Student: The target is an RNA polymerase sigma-70 region 2 domain-containing protein from unclassified Asticcacaulis.

Target sequence: MPAIRLETDIATAKSSGRSVDALDILIARVAAGERPALTAIYHLMAGKMLALLLDVTPDRAAAEGVITATFVAIWRRAEDFQTFPGTASDWLFSILRDEAVTALGSLDALLPAHPRLRH

Starting nanobody, numbered sequentially along its chain: DVQLVESGGGLVHPGGSLRLSCAASGRTFRDFLVGWFRQAPGKDREFVAAILWIGGRTYYADSVQGRFTISRDNDKNSVYLQMNSLKPEDTAVYYCAALVVDDQSNDFDDMDYWGRGTQVTVSS

Folding the sequences together gives this model.
Amino acid sequence: MPAIRLETDIATAKSSGRSVDALDILIARVAAGERPALTAIYHLMAGKMLALLLDVTPDRAAAEGVITATFVAIWRRAEDFQTFPGTASDWLFSILRDEAVTALGSLDALLPAHPRLRH
Amino acid sequence: DVQLVESGGGLVHPGGSLRLSCAASGRTFRDFLVGWFRQAPGKDREFVAAILWIGGRTYYADSVQGRFTISRDNDKNSVYLQMNSLKPEDTAVYYCAALVVDDQSNDFDDMDYWGRGTQVTVSS
Repeated sequence: MPAIRLETDIATAKSSGRSVDALDILIARVAAGERPALTAIYHLMAGKMLALLLDVTPDRAAAEGVITATFVAIWRRAEDFQTFPGTASDWLFSILRDEAVTALGSLDALLPAHPRLRH
Repeated sequence: DVQLVESGGGLVHPGGSLRLSCAASGRTFRDFLVGWFRQAPGKDREFVAAILWIGGRTYYADSVQGRFTISRDNDKNSVYLQMNSLKPEDTAVYYCAALVVDDQSNDFDDMDYWGRGTQVTVSS
């Protein structure tokens, strides 16, 4: 009994809202109009976003355009995170996914190997 | 440099409701994560709910999700816990706690300030 539940208890505790992610705080500050918080999100996330996009398109200029559009959307929509049911990372990648679909086509056809860009 | 004062505890029948309040003296809560914890006799203290003051995003323990609502009031520098559909298992001392947050990951177990607690008893 206890051994079987140990990993579940750890995962439940970590997923139950017992911590606040640095990205949560940064998104809240973006919503409050603090431009340096958007720059901080960019420094933390843009490299990972670009790497994911370059796995599905060789066109670097298009991928960089998707990142630019993503950060415009983050700035405009940061208040929406307040009521978003997932993590800060989930929210940021949901915006990336939306912009990638708009610019690069259907995500289902492009990304079977990249679950963060699915849906 | 901040004191937290809880109020609103009491005795209530199962299925009833209570509203807890936590007021801060001195500093405003702008840079704080503010939360509620509870401790039943003979048990470890457990997280109940928290609110990140800037932005207003809320966090709940699974055991209270859907029954309890945390909220804030800027004018009174206060946080509230509305507790509905109360069960005997909710009987505990409830503590308000606050953590100065930064751009790093912030654990609820490392709260900087604690109130003295308010008793909630759910009994027939």

Tutor: Every structure and binding effect discussed here is computed rather than measured.

Student: The first trial gives the nanobody alanine in place of Gly55 and glycine in place of Gln104. How does it fare?

Tutor: It scores far below the starting design, which remains the incumbent. Gly55 in CDR2 only grazes target Ala28 and Gln82, while Gln104 in CDR3 lies lightly against target Val20 and its neighbors. The variant has no reliable predicted placement, and such faint contacts do not explain why.

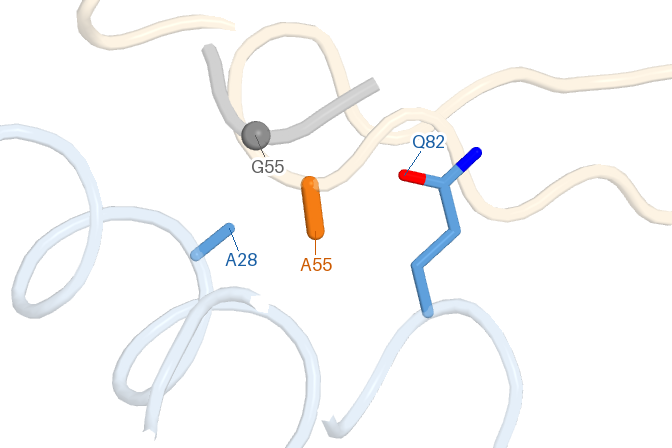
Alanine in place of Gly55 near target Ala28 and Gln82, with the old side chain gray, the new one orange and target residues blue. In every panel, a dashed line is a polar contact in that particular model; the text follows the consensus of the predictions, so the two can differ.

Student: What about valine in place of Ile54 and leucine in place of Gln104?

Tutor: That pair is far inferior by the score. Ile54 in CDR2 rests against target Ala28, Arg29 and Ala32, and the variant finds no dependable pose. Valine may be too short for that helix surface, though the leucine could also be responsible.

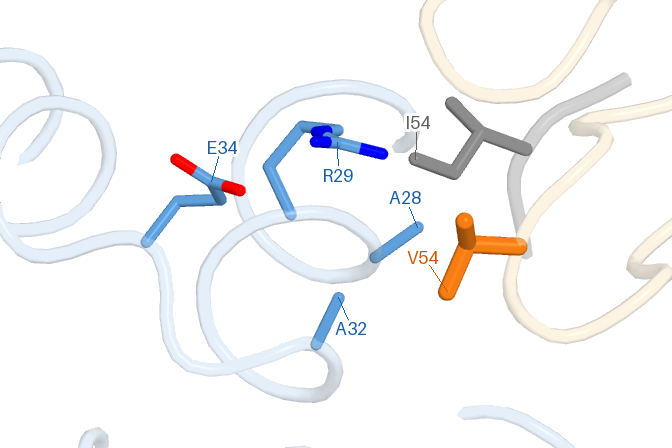
Valine in place of Ile54, with target Ala28, Arg29, Ala32 and Glu34.

Student: Next, in CDR3, come glutamate in place of Val100, threonine in place of Ser105 and leucine in place of Phe108.

Tutor: This scores far above the incumbent and replaces it. Where serine made only glancing contact, Thr105 packs against target Asp21 and hydrogen-bonds to the backbone of Ala22. Leu108 covers less of the target than phenylalanine but keeps the backbone hydrogen bond to target Arg18. Position 100 has no steady contact either way. The pose shifts, and binder Arg57 gains a salt bridge to target Asp24. The new polar contacts plausibly help, but no mutation can be credited alone.

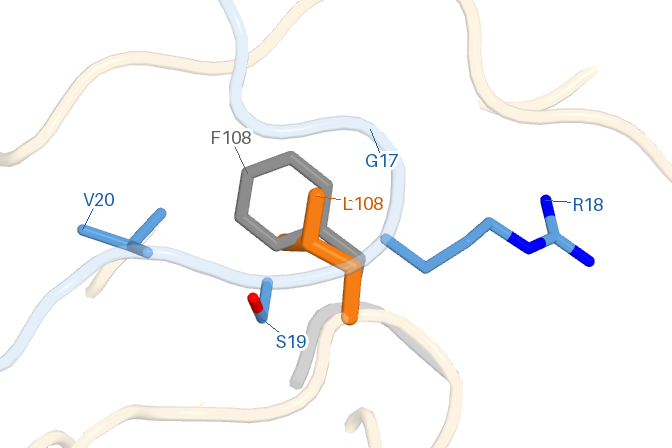
Leucine in place of Phe108 beside target Arg18, Ser19 and Val20, with the old binder overlaid on the new pose.

Student: And leucine in place of Ile54 with glycine in place of Arg57?

Tutor: They are computed to be strongly unfavorable, leaving the docking uncertain. Besides its salt bridge, Arg57 in CDR2 hydrogen-bonds to the backbone of target Phe81, Phe84 and Gly86 and packs against Phe81 and Gln82. Glycine has no side chain to do this, a likely cause, although leucine may also fit worse than Ile54.

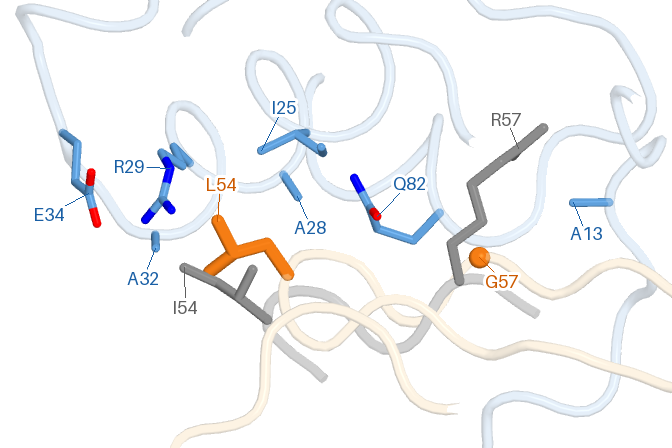
Glycine in place of Arg57 and leucine in place of Ile54, overlaid on the earlier pose near target Ala28, Arg29, Ala32 and Gln82.

Student: Suppose we take tyrosine in place of Arg57, serine in place of Tyr59, tryptophan in place of Gln104 and valine in place of Leu108.

Tutor: The result scores far below the incumbent, with no trustworthy pose. Tyrosine lacks arginine's charge, and serine lacks the reach of Tyr59, which packs against target Val20 and hydrogen-bonds to Asp24. Both binder partners of that aspartate thus change, which may matter more than the CDR3 mutations.

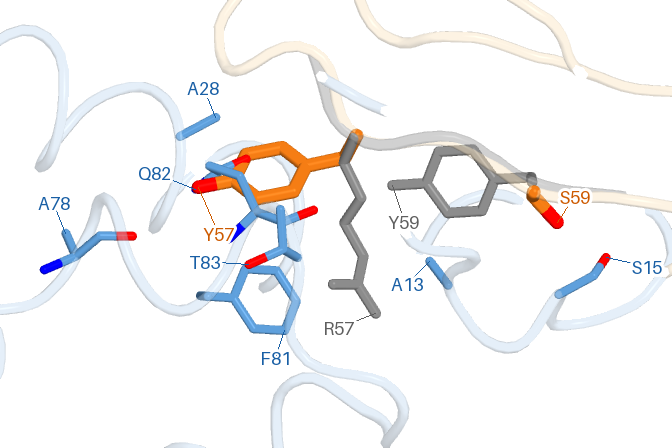
Tyrosine in place of Arg57 and serine in place of Tyr59, overlaid on the earlier pose near target Phe81, Gln82 and Thr83.

Student: How about tyrosine in place of Asp31 and alanine in place of Gly55?

Tutor: This pair is superior by the score, and both are carried forward. In CDR1, Asp31's salt bridge to target Arg29 gives way to a hydrogen bond from Tyr31 to target Glu34. Ala55 packs against target Ala28 and Gln82, its methyl apparently filling a small gap. The same alanine appeared in the first trial, so its effect may depend on the accompanying residues.

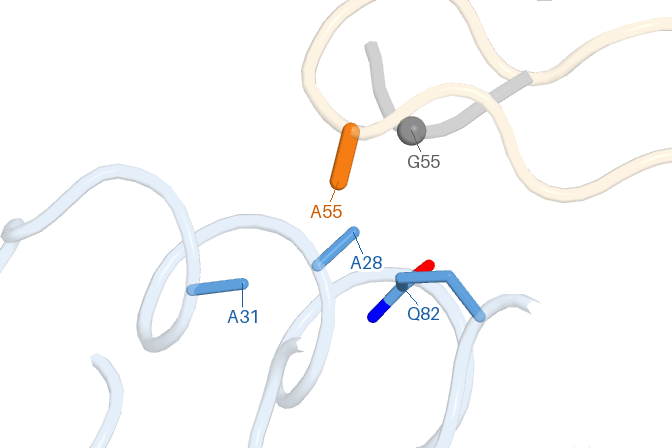
Alanine in place of Gly55, with target Ala28, Ala31 and Gln82.

Student: Now consider lysine in place of Tyr31, proline in place of Val101, threonine in place of Asp103 and threonine in place of Leu108.

Tutor: The set is computed to be highly unfavorable and yields no settled complex. In the incumbent, Val101 packs against target Ile25, and Asp103 forms a salt bridge with target Arg29. Threonine removes that charge and proline may distort CDR3, but the contacts of Tyr31 and Leu108 are also at stake.

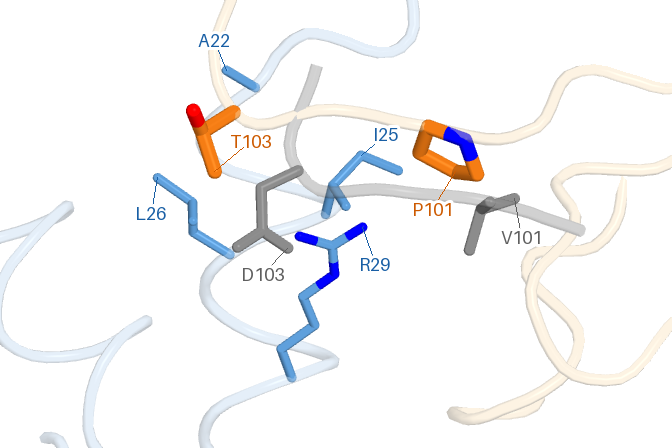
Threonine in place of Asp103 and proline in place of Val101, with target Ile25, Leu26 and Arg29.

Student: What follows from glutamate in place of Arg30, glutamate in place of Asp102, tryptophan in place of Gln104 and tyrosine in place of Thr105?

Tutor: The design scores far below the incumbent and cannot be placed with confidence. Arg30 in CDR1 pairs with target Glu34, so reversing its charge probably brings repulsion. The large rings may also crowd the target around Asp21 and Ala22, where Thr105 sits. Asp102 has little contact to lose.

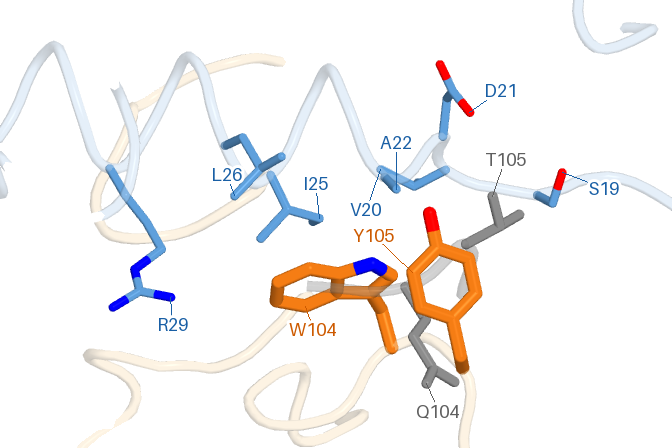
Tyrosine in place of Thr105 and tryptophan in place of Gln104, overlaid on the earlier pose near target Val20, Asp21, Ala22 and Ile25.

Student: Then methionine in place of Leu33, glycine in place of Asp103 and arginine in place of Leu108?

Tutor: By the score this is far inferior, and its pose is unresolved. Leu33 in CDR1 packs against target Val20, which methionine might do differently. Glycine forfeits the salt bridge to target Arg29, and Arg108 would bring positive charge beside target Arg18. Any of these could contribute.

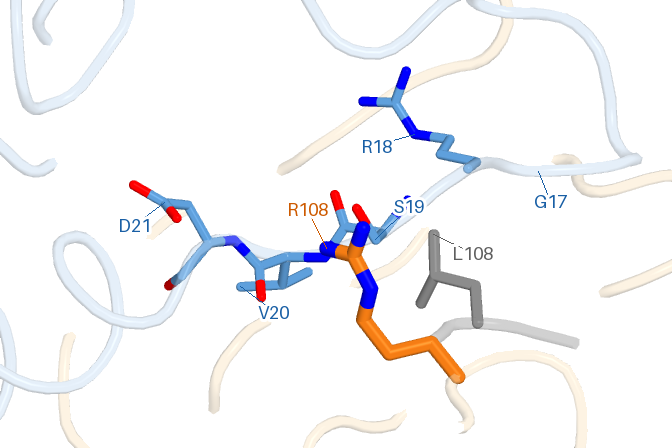
Arginine in place of Leu108, overlaid on the earlier pose near target Arg18, Ser19 and Val20.

Student: Another trial has isoleucine in place of Leu99, leucine in place of Val101, glycine in place of Gln104 and valine in place of Asn106.

Tutor: It scores above the incumbent and takes over. Leu101 still packs against target Ile25, and Val106 retains the backbone hydrogen bond to target Val20, which needs no particular side chain. Gly104 stays peripheral, Ile99 has no steady contact, and Asp103 stops packing against target Leu26. These contacts do not explain the gain. Both mutations from the first trial are now present, so that pair is tolerated in this background.

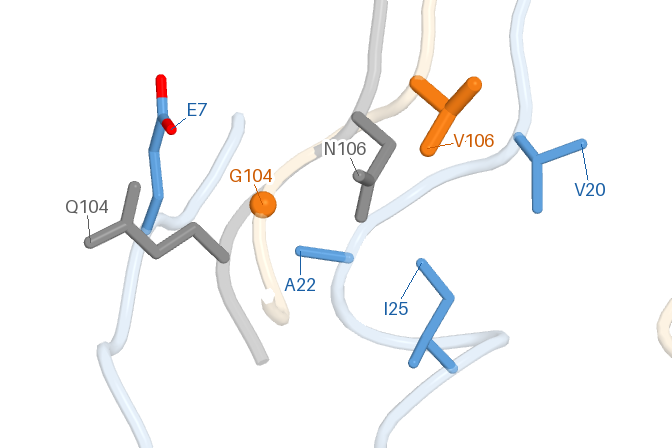
Valine in place of Asn106 and glycine in place of Gln104, with target Val20, Ala22 and Ile25.

Student: What of leucine in place of Tyr31 and valine in place of Leu52?

Tutor: They are computed to be very unfavorable. Leu31 cannot make tyrosine's hydrogen bond and merely brushes target Glu34 and Arg29. Leu52 in CDR2 packs against target Ile25 and Ala28, whereas the shorter valine scarcely reaches Ala28. Either loss could account for the drop.

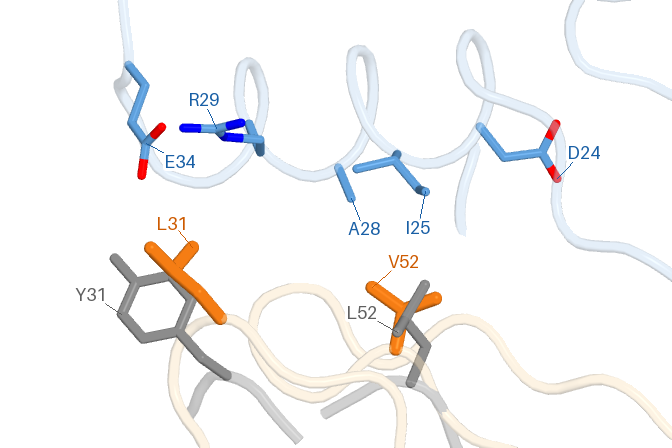
Valine in place of Leu52 and leucine in place of Tyr31, with target Ile25, Ala28, Arg29 and Glu34.

Student: And leucine in place of Ile54, tryptophan in place of Arg57, phenylalanine in place of Tyr59 and serine in place of Asp107?

Tutor: That scores far below the incumbent, without a credible pose. Tryptophan cannot reproduce arginine's charged network, and phenylalanine lacks the hydroxyl that meets target Asp24. These seem likelier causes than changing the lightly engaged Asp107, though Leu54 remains a suspect.

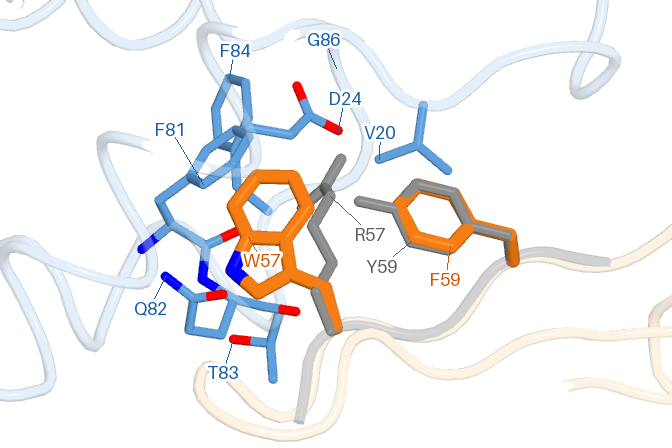
Tryptophan in place of Arg57 and phenylalanine in place of Tyr59, overlaid on the earlier pose near target Val20, Asp24, Phe81 and Phe84.

Student: Take proline in place of Leu33, asparagine in place of Tyr59, isoleucine in place of Val106 and glutamate in place of Asp107.

Tutor: The variant is far inferior by the score, and its placement is uncertain. Leu33 and Tyr59 both pack against target Val20, and their replacements probably cover it poorly. Proline may also strain the backbone. The CDR3 mutations are chemically milder but are not tested separately.

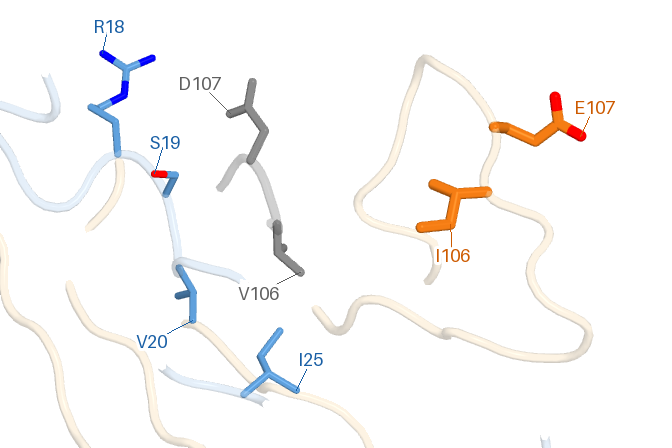
Isoleucine in place of Val106 and glutamate in place of Asp107, overlaid on the earlier pose near target Arg18, Ser19 and Val20.

Student: What happens with phenylalanine in place of Tyr31 and lysine in place of Thr105?

Tutor: They are computed to be unfavorable. Lacking a hydroxyl, Phe31 loses the hydrogen bond to target Glu34. Lys105 packs against target Ser19, giving up threonine's contacts with target Asp21 and Ala22, and the pose shifts. This suggests that one or both hydroxyls are useful.

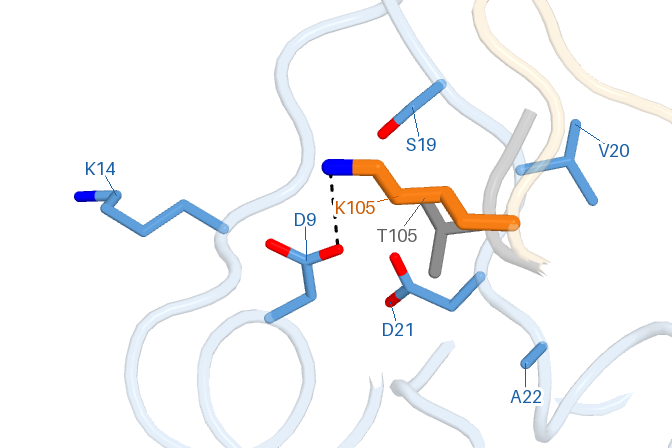
Lysine in place of Thr105, with target Ser19, Val20, Asp21 and Ala22.

Student: How about phenylalanine in place of Leu33, glycine in place of Ala55, tryptophan in place of Leu101 and asparagine in place of Asp102?

Tutor: This scores far below the incumbent. Phe33 adds packing against target Ile25 and Trp101 against target Arg29, while position 102 remains uninvolved. However, Gly55 only skims target Ala28 and Gln82, Leu52 loses its packing on target Ala28, and Thr105 loses its hold on target Asp21 and Ala22. The larger rings may gain contact by prying their neighbors away.

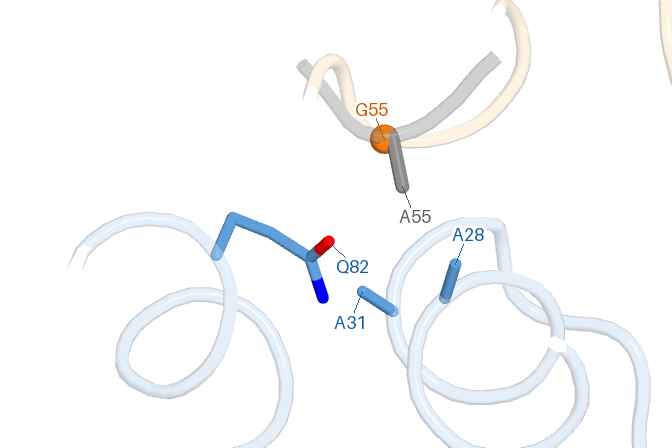
Glycine in place of Ala55, with target Ala28, Ala31 and Gln82.

Student: Which design is best overall?

Tutor: The one from the tenth trial, which also carries the mutations of the third and sixth. It scores far above the start and has a confidently predicted interface.

Its sequence is: DVQLVESGGGLVHPGGSLRLSCAASGRTFRYFLVGWFRQAPGKDREFVAAILWIAGRTYYADSVQGRFTISRDNDKNSVYLQMNSLKPEDTAVYYCAAIELDDGTVDLDDMDYWGRGTQVTVSS

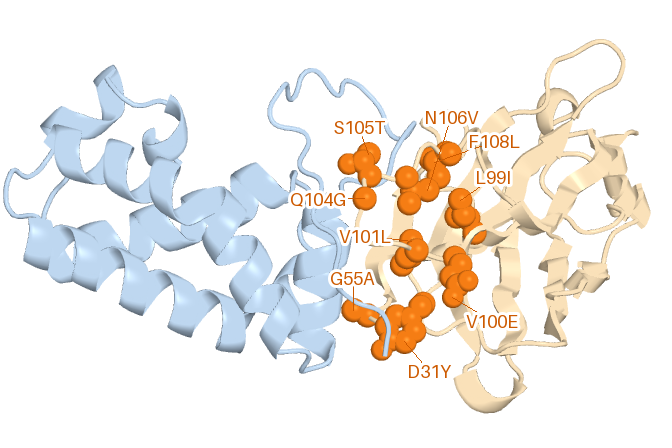
The whole final complex, with the target pale blue, the binder pale orange and side chains that differ from the start as orange spheres.

Student: So what does this target want from a binder?

Tutor: The predictions favor a long, positively charged arginine at binder position 57, reaching target Asp24 and the backbone of Phe81, Phe84 and Gly86, with Tyr59 also bonding to Asp24. Target Glu34 suits binder Arg30 and the hydroxyl of Tyr31, while target Arg29 suits the acidic Asp103.

For packing, they favor aliphatic side chains: binder Leu33, Leu52, Ile54, Leu101 and a small Ala55, against target Val20, Ile25, Ala28 and Ala32. In CDR3, Thr105 offers a compact hydrogen-bonding side chain, and Val106 and Leu108 pair through their backbones with target Val20 and Arg18.

Since the mutations all come in groups, individual roles remain inferences. Still, the predictions argue against removing those charges and hydroxyls, shortening Leu52 or Ile54, and putting prolines or bulky rings at positions 33 and 101.